# Nanobody substitutions against a DUF721 domain-containing protein

The target is a DUF721 domain-containing protein from a Marinimicrobia bacterium.

Target sequence: MIKLSTAINQLLNNPKASHMLALGKLQNDWVNIVGQHISESTTPSKIVDGRLYIICKNPTWKTELQYQKKELLSKINQSIKIKDIILI

Starting nanobody, numbered sequentially along the chain: QVQLVETGGGLVQAGGSLRLSCAASGNTLNFVFFGWFRQAPGKQRELVAAINRDGDTYYADSVKGRFTISRDNTKGSVYLQMNSLKPEDTAVYYCAAFEIGDDGSFSFYWGRGTQVTVSS

In silico complex, binder last:
Amino acid sequence: MIKLSTAINQLLNNPKASHMLALGKLQNDWVNIVGQHISESTTPSKIVDGRLYIICKNPTWKTELQYQKKELLSKINQSIKIKDIILI
Amino acid sequence: QVQLVETGGGLVQAGGSLRLSCAASGNTLNFVFFGWFRQAPGKQRELVAAINRDGDTYYADSVKGRFTISRDNTKGSVYLQMNSLKPEDTAVYYCAAFEIGDDGSFSFYWGRGTQVTVSS
Repeated sequence: MIKLSTAINQLLNNPKASHMLALGKLQNDWVNIVGQHISESTTPSKIVDGRLYIICKNPTWKTELQYQKKELLSKINQSIKIKDIILI
Repeated sequence: QVQLVETGGGLVQAGGSLRLSCAASGNTLNFVFFGWFRQAPGKQRELVAAINRDGDTYYADSVKGRFTISRDNTKGSVYLQMNSLKPEDTAVYYCAAFEIGDDGSFSFYWGRGTQVTVSS
């Protein structure tokens, strides 16, 4: 029996490579998490040392998301384990 | 900024073939994974085929024996040869790439997608 996560971990020779699929899924589902308006101006881009970087095209949304950071972090952790969000 | 652009989609009759291409812009040296995903209307996006830096491949059971993924490391291009196409293969096909940076960062990139329609 071969599970998808095992196959991907073997393919990438990395036992945590299944997190790659979780990041891709987060990007694909982003509108469902932050809503249409925010999703058009923001993109989760990379994870560095457990911190998720989100590109914000608009300084106003950067400020707004900073205010909502705790709520957003909680929603994201339902899909992928991260320690913090960095708005860039 | 990395951008992925898919080409080669279109309309084909059942039993036919298509070859999808994915061109990557930007630096691809740190890419450890290229993959093709597809999404039919009302369904979740699913991984169809993947290839790593060493040429090892993965295929979903639904496409094994019919689809072949390959890459050209010098061009940074990835291809999906789709043979014996079925109406069930109708979907938007997305190229995807996974990068592990020198700082240990994880980045995932999606292409814009190309429509594949297989008529009966």

All structures and binding outcomes here are computational predictions, and none was measured in an experiment.

## 1. Phe98→Tyr/Ser107→Arg

This pair of CDR3 substitutions was predicted to be severely damaging, so the starting nanobody remained the working design. The binder's Phe98 had rested against the target's helical Met20, while Ser107 only grazed target Leu23, Ser45 and Lys46. The mutant could not be placed reliably on the target. A hydroxyl beside the nonpolar methionine or a long cation near Lys46 could each have been responsible.

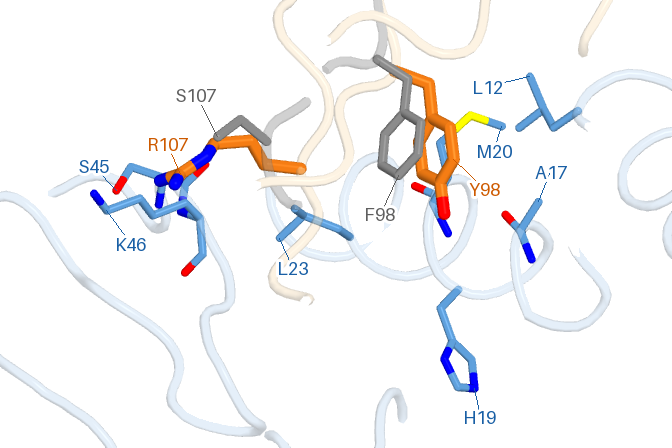
Phe98→Tyr/Ser107→Arg overlaid on the earlier pose near target Met20, Leu23, Ser45 and Lys46, with old side chains gray, new ones orange and target residues blue. Throughout, dashed lines are the polar contacts of just the one model drawn; the text goes by what most predictions agree on, which may be fewer bonds.

## 2. Ala50→Glu/Tyr58→Glu

With these two CDR2 substitutions, the mutant scored far below the working design. The binder's Tyr58 had covered target Leu4 and Ala7, and Ala50 sat at the edge of target Leu11. No dependable binding arrangement emerged. Carboxylates are costly to strip of water, and these nonpolar helix residues probably offered nothing in return.

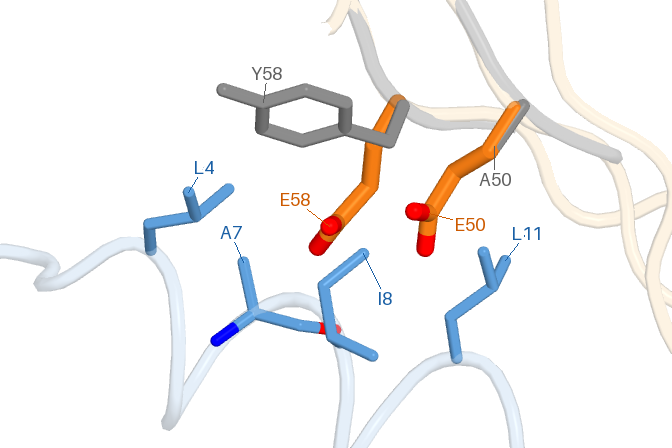
Ala50→Glu/Tyr58→Glu superimposed on the earlier pose, with target Leu4, Ala7, Ile8 and Leu11.

## 3. Thr57→Ser

The modelled interface deteriorated sharply with this CDR2 substitution. The binder's Thr57 had only brushed target Leu11, yet removing its methyl group left the placement of the whole nanobody uncertain. The contacts did not explain this. Threonine favors an extended backbone more than serine does, so it may have helped to hold CDR2 in shape.

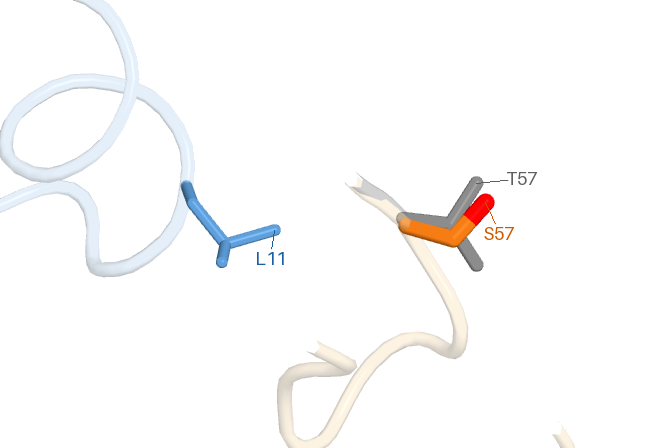
Thr57→Ser overlaid on the earlier pose beside target Leu11.

## 4. Ser105→Tyr/Ser107→Gly

Changing both of these CDR3 serines was predicted to be highly damaging. The binder's Ser105 had lain against Val48 in a target strand, and Ser107 made marginal contact with target Leu23, Ser45 and Lys46. The new contacts were too uncertain to interpret. The serines flanked binder Phe106, whose backbone hydrogen-bonded to target Ile47, so either tyrosine's bulk or glycine's flexibility might have disturbed that pairing.

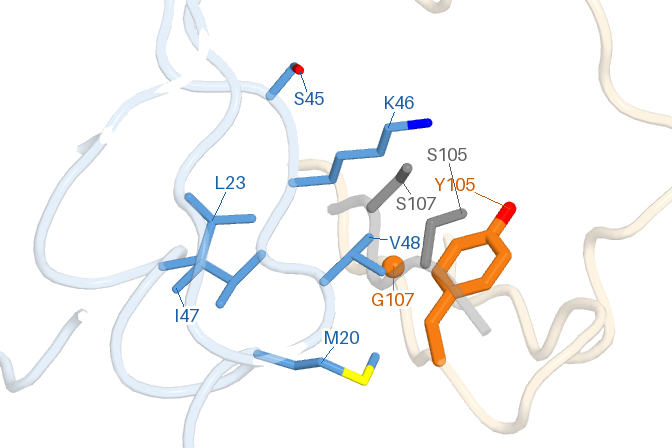
Ser105→Tyr/Ser107→Gly with target Leu23, Ser45, Lys46, Ile47 and Val48.

## 5. Asp56→Asn/Phe106→Met

This combination was predicted to be advantageous and became the working design. In the binder's CDR2, Asn56 skimmed target Leu11 just as Asp56 had. In CDR3, Met106 preserved the backbone hydrogen bond to target Ile47 and added side-chain contact with Ile47 and Lys16.

A flexible methionine may fit between isoleucine and the aliphatic stem of lysine more easily than a rigid ring does. However, neither substitution was tested alone, and removing the charge at position 56 could also have contributed.

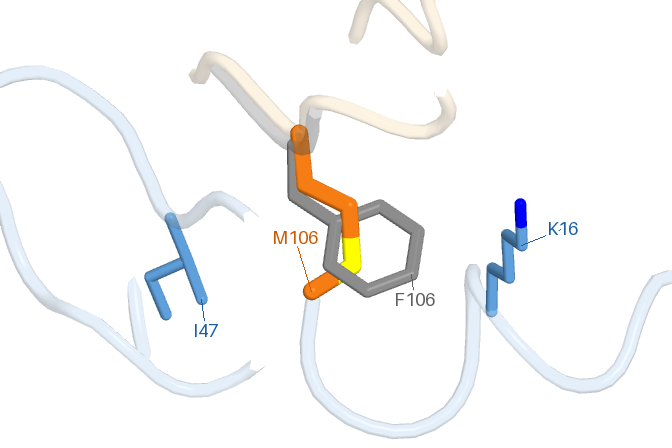
Phe106→Met beside target Lys16 and Ile47.

## 6. Phe98→Tyr/Ser105→Asp

Against the new working design, this CDR3 mutant scored far lower. The binder's Phe98 and Ser105 had met target Met20 and Val48, respectively, but the mutant had no trustworthy docked structure. Both substitutions added polarity next to a hydrophobic side chain, a plausible cost at either site.

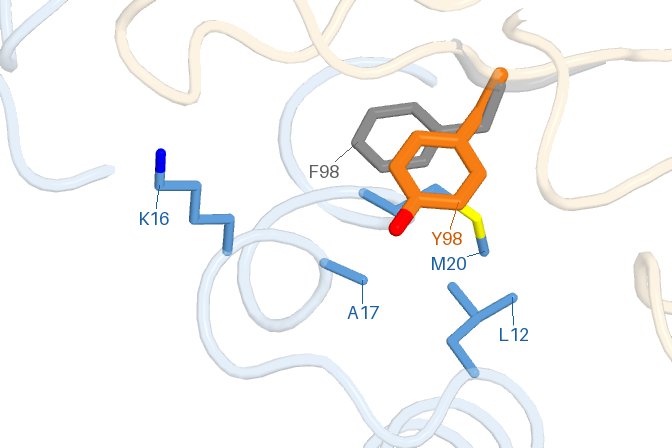
Phe98→Tyr superimposed on the earlier pose among target Leu12, Lys16, Ala17 and Met20.

## 7. Met106→Asn

On its own, this CDR3 substitution was predicted to be severely damaging. The binder's Met106 had provided both a backbone hydrogen bond to target Ile47 and packing against Lys16 and Ile47. Asparagine has the same backbone groups, yet the complex could no longer be modelled with confidence. That suggested the pairing needed support from a sizeable hydrophobic side chain, as both phenylalanine and methionine are.

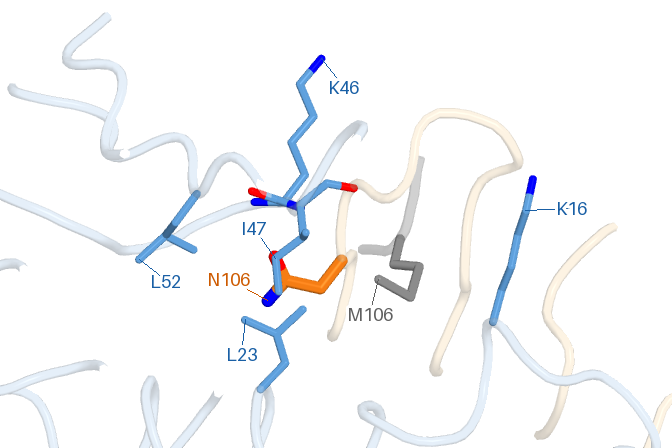
Met106→Asn overlaid on the earlier pose with target Lys16, Leu23, Lys46, Ile47 and Leu52.

## 8. Phe98→Tyr/Phe108→Tyr

Adding a hydroxyl to each of these CDR3 rings made the modelled interface deteriorate greatly. Both binder phenylalanines had contacted target Met20. Phe108 also lay along target Leu23 and Gly24 and hydrogen-bonded to Gln27 through its backbone. The mutant's position was unresolved. Burying a hydroxyl on this helix face could be costly, but the effect of Tyr108 could not be separated from that of Tyr98.

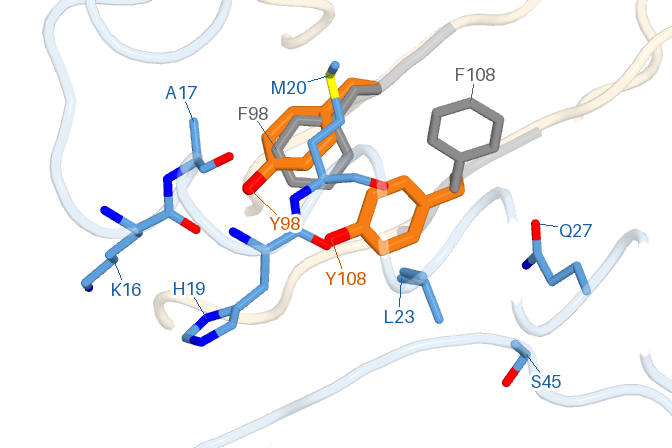
Phe98→Tyr/Phe108→Tyr laid over the earlier pose near target His19, Met20, Leu23 and Gln27.

## 9. Asn52→Phe

This CDR2 mutant scored far below the working design. The binder's Asn52 had both leaned on target Leu11 and hydrogen-bonded to its backbone, whereas the mutant gave no reliable complex. A phenyl ring might seem a natural neighbor for leucine, but it cannot make that bond. The site probably depended on the reach and geometry of the asparagine amide.

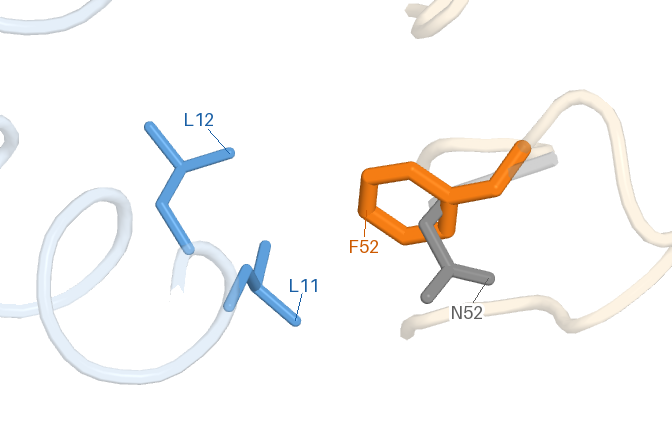
Asn52→Phe next to target Leu11 and Leu12.

## 10. Phe98→Tyr

Tested alone, this substitution was again predicted to be highly damaging. The contact between the binder's CDR3 ring and target Met20 gave way to an uncertain placement. The hydroxyl presumably lacked room or a polar partner there.

Tyr98 was therefore sufficient for a large predicted loss. Mutants 1, 6 and 8 consequently said little about the substitutions that accompanied it.

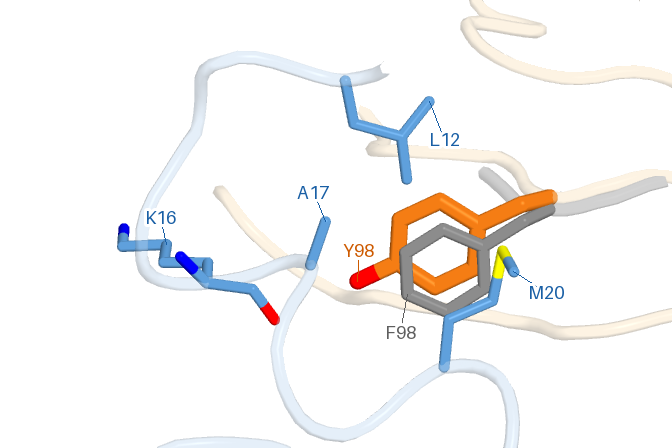
Phe98→Tyr overlaid on the earlier pose with target Leu12, Lys16, Ala17 and Met20.

## 11. Asn52→Thr/Ser105→Thr

The modelled interface deteriorated badly with threonine at these CDR2 and CDR3 positions. The binder's Asn52 had bonded to the backbone of target Leu11, and Ser105 had touched target Val48. Neither interaction could be assessed in the poorly defined mutant complex. Threonine can hydrogen-bond but has less reach than asparagine, and its branching might also have crowded position 105.

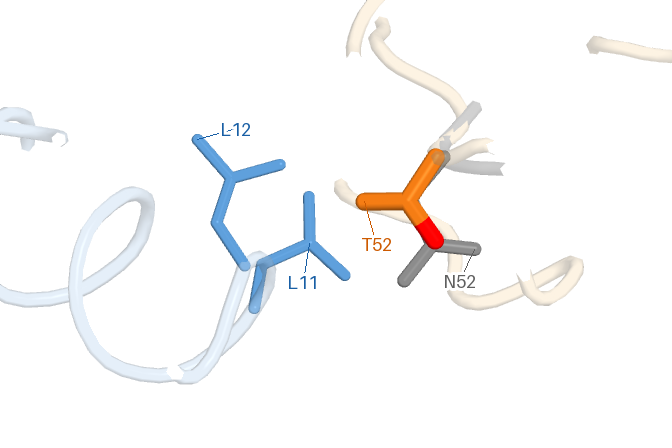
Asn52→Thr beside target Leu11 and Leu12.

## 12. Ser105→Met/Met106→Asp

These adjacent CDR3 substitutions scored far below the working design. The binder's Ser105 and Met106 had lain along target Val48 and Ile47, with Met106 also reaching Lys16. No credible arrangement replaced those contacts. Although aspartate could in principle attract the lysine, the result agreed with the Asn106 mutant in suggesting a need for hydrophobic bulk. The effect of Met105 remained unknown.

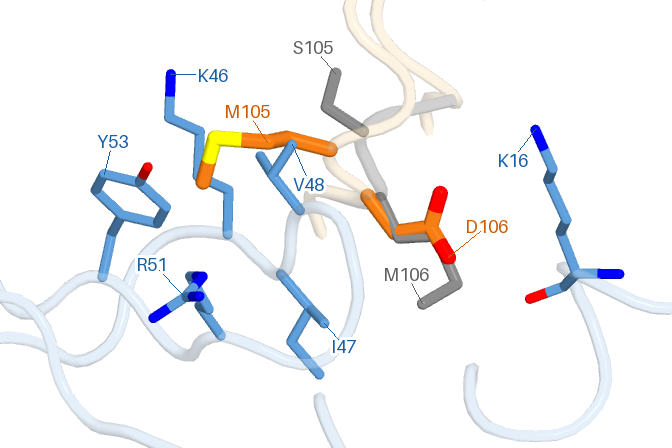
Ser105→Met/Met106→Asp superimposed on the earlier pose near target Lys16, Lys46, Ile47 and Val48.

## 13. Gly104→Tyr/Ser107→Gly

This CDR3 pair was predicted to be strongly damaging. The binder's Gly104 had been only loosely associated with target Lys16 and Ile47, as had Ser107 with target Leu23, Ser45 and Lys46. Such light contacts did not account for the mutant losing a well-defined placement. A large ring at 104 may have reshaped the loop, or Gly107, shared with mutant 4, may have loosened it.

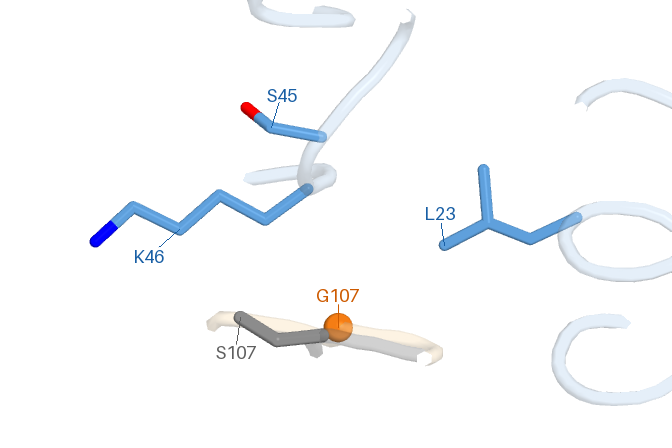
Ser107→Gly with target Leu23, Ser45 and Lys46.

## 14. Phe33→Trp/Phe98→Trp

Enlarging both rings made the modelled interface deteriorate severely. Phe33 in the binder's CDR1 had nestled among target Leu11, Leu12 and Met20, and Phe98 in CDR3 shared the methionine. The mutant could not be docked convincingly. Tryptophan adds bulk and a polar NH, either of which may have been unwelcome in a patch closely fitted by phenylalanines.

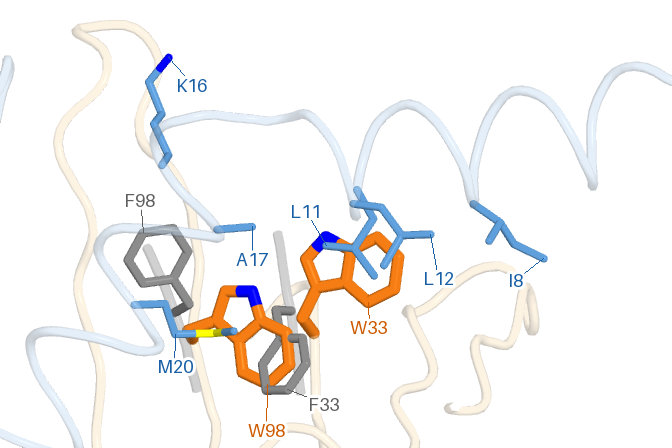
Phe33→Trp/Phe98→Trp among target Ile8, Leu11, Leu12 and Met20.

## 15. Phe33→Tyr

This single CDR1 substitution scored far below the working design. The binder's Tyr33 still met target Leu12 and Met20, but it lost the packing that Phe33 had made against Leu11. The hydroxyl may have kept the ring from seating fully among the three hydrophobic side chains. As at position 98, even a small polar addition appeared to fit poorly.

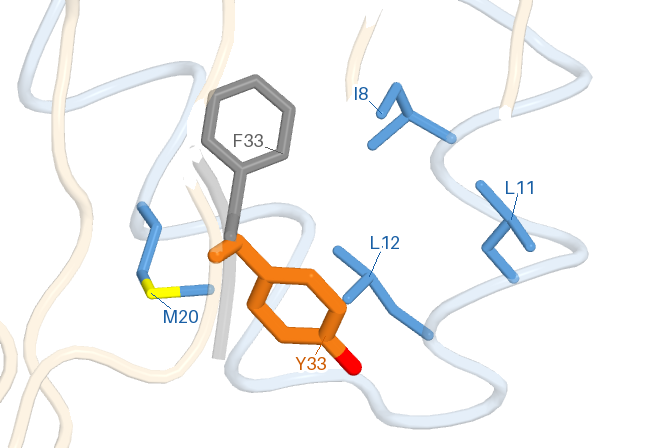
Phe33→Tyr with target Ile8, Leu11, Leu12 and Met20.

## 16. Gly104→Asp

The modelled interface improved with this CDR3 substitution, and it was carried into the working design. Where the binder's Gly104 had only grazed target Lys16 and Ile47, Asp104 sat against Lys16. Elsewhere, the binder's framework Leu47 lost its contact with target Ile8.

A short acidic side chain beside lysine plausibly added both contact surface and favorable electrostatics, although this model showed no salt bridge. Replacing glycine may also have steadied the loop.

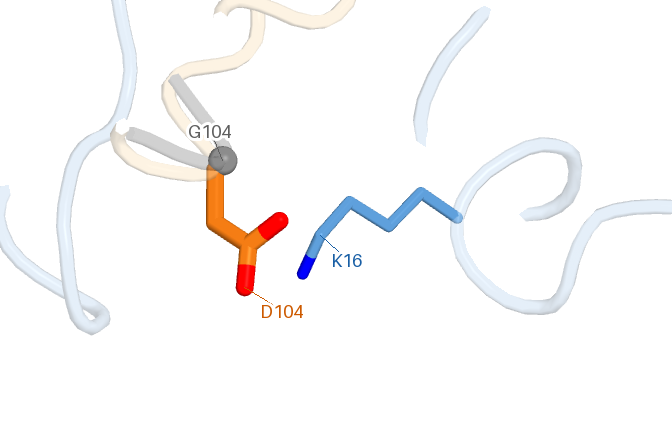
Gly104→Asp beside target Lys16.

## 17. Val32→Phe/Tyr58→Val

Together, these substitutions were predicted to be very damaging. In the binder's CDR1, Phe32 contacted target Leu12 as Val32 had. In CDR2, Val58 gave up the tyrosine's coverage of target Leu4 and Ala7 and only brushed Ala7, Ile8 and Leu11.

Other contacts shifted too. Binder Asp104 formed a salt bridge with target Lys16, Arg45 settled against target Asn28, and Leu47 regained target Ile8. Meanwhile, binder Ile100 and Phe108 lost their packing against target Lys16 and Gln27, respectively. The gains did not offset the losses. Valine may have been too short to replace the ring at 58, but Phe32 could also have displaced the binder.

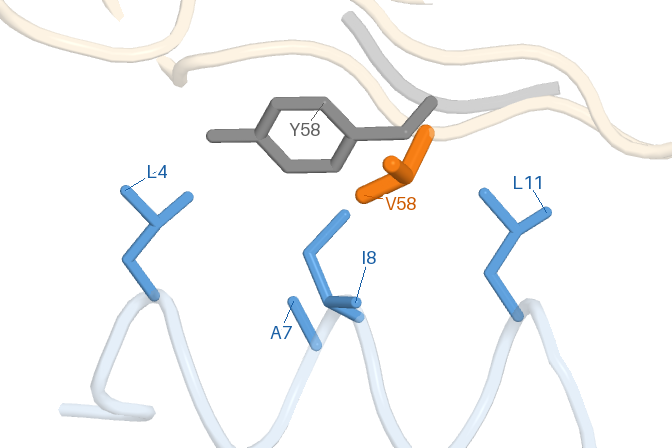
Tyr58→Val with target Leu4, Ala7, Ile8 and Leu11.

## What the predictions favor against this target

The best design was mutant 16, carrying Asp56→Asn/Gly104→Asp/Phe106→Met. It scored far above the starting nanobody, although its predicted interface was only moderately confident.

Final sequence: QVQLVETGGGLVQAGGSLRLSCAASGNTLNFVFFGWFRQAPGKQRELVAAINRDGNTYYADSVKGRFTISRDNTKGSVYLQMNSLKPEDTAVYYCAAFEIGDDDSMSFYWGRGTQVTVSS

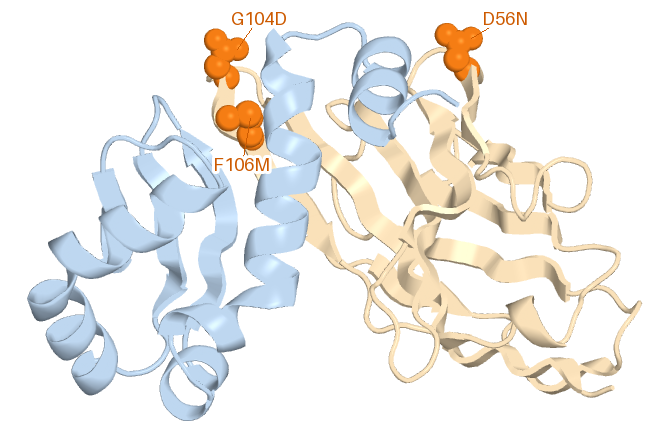
The final complex, with the target pale blue, the binder pale orange and side chains that differ from the start shown as orange spheres.

The predictions favored close hydrophobic coverage of the target's helices. Binder Phe33 and Phe98 covered Leu12 and Met20, with Phe33 also reaching Leu11, and tyrosine was damaging at either position. Binder Phe108 continued the coverage from target Met20 to Gln27, while Val32 met target Leu12 and Tyr58 met Leu4 and Ala7. Those three positions were changed only in pairs, so their individual needs were less certain.

At the target's strand, the preferred arrangement was a backbone hydrogen bond to Ile47 from a hydrophobic residue at binder position 106, with methionine also touching target Lys16 and His19. Negative charge near Lys16 was favored at binder position 104, whereas short polar residues fared poorly at 106. The best design also kept Asn52 bonded to the backbone of target Leu11, and the untested framework residues Arg45 and Trp110 bonded to target Asn28 and the Gly24 backbone, respectively.

Overall, the predictions favored keeping the phenylalanines, Asn52 and Thr57, with methionine at 106 and aspartate at 104. They argued against hydroxyls or larger rings in the Met20 patch, and more tentatively against charges on the Leu4–Leu11 helix face or replacing the serines on either side of 106.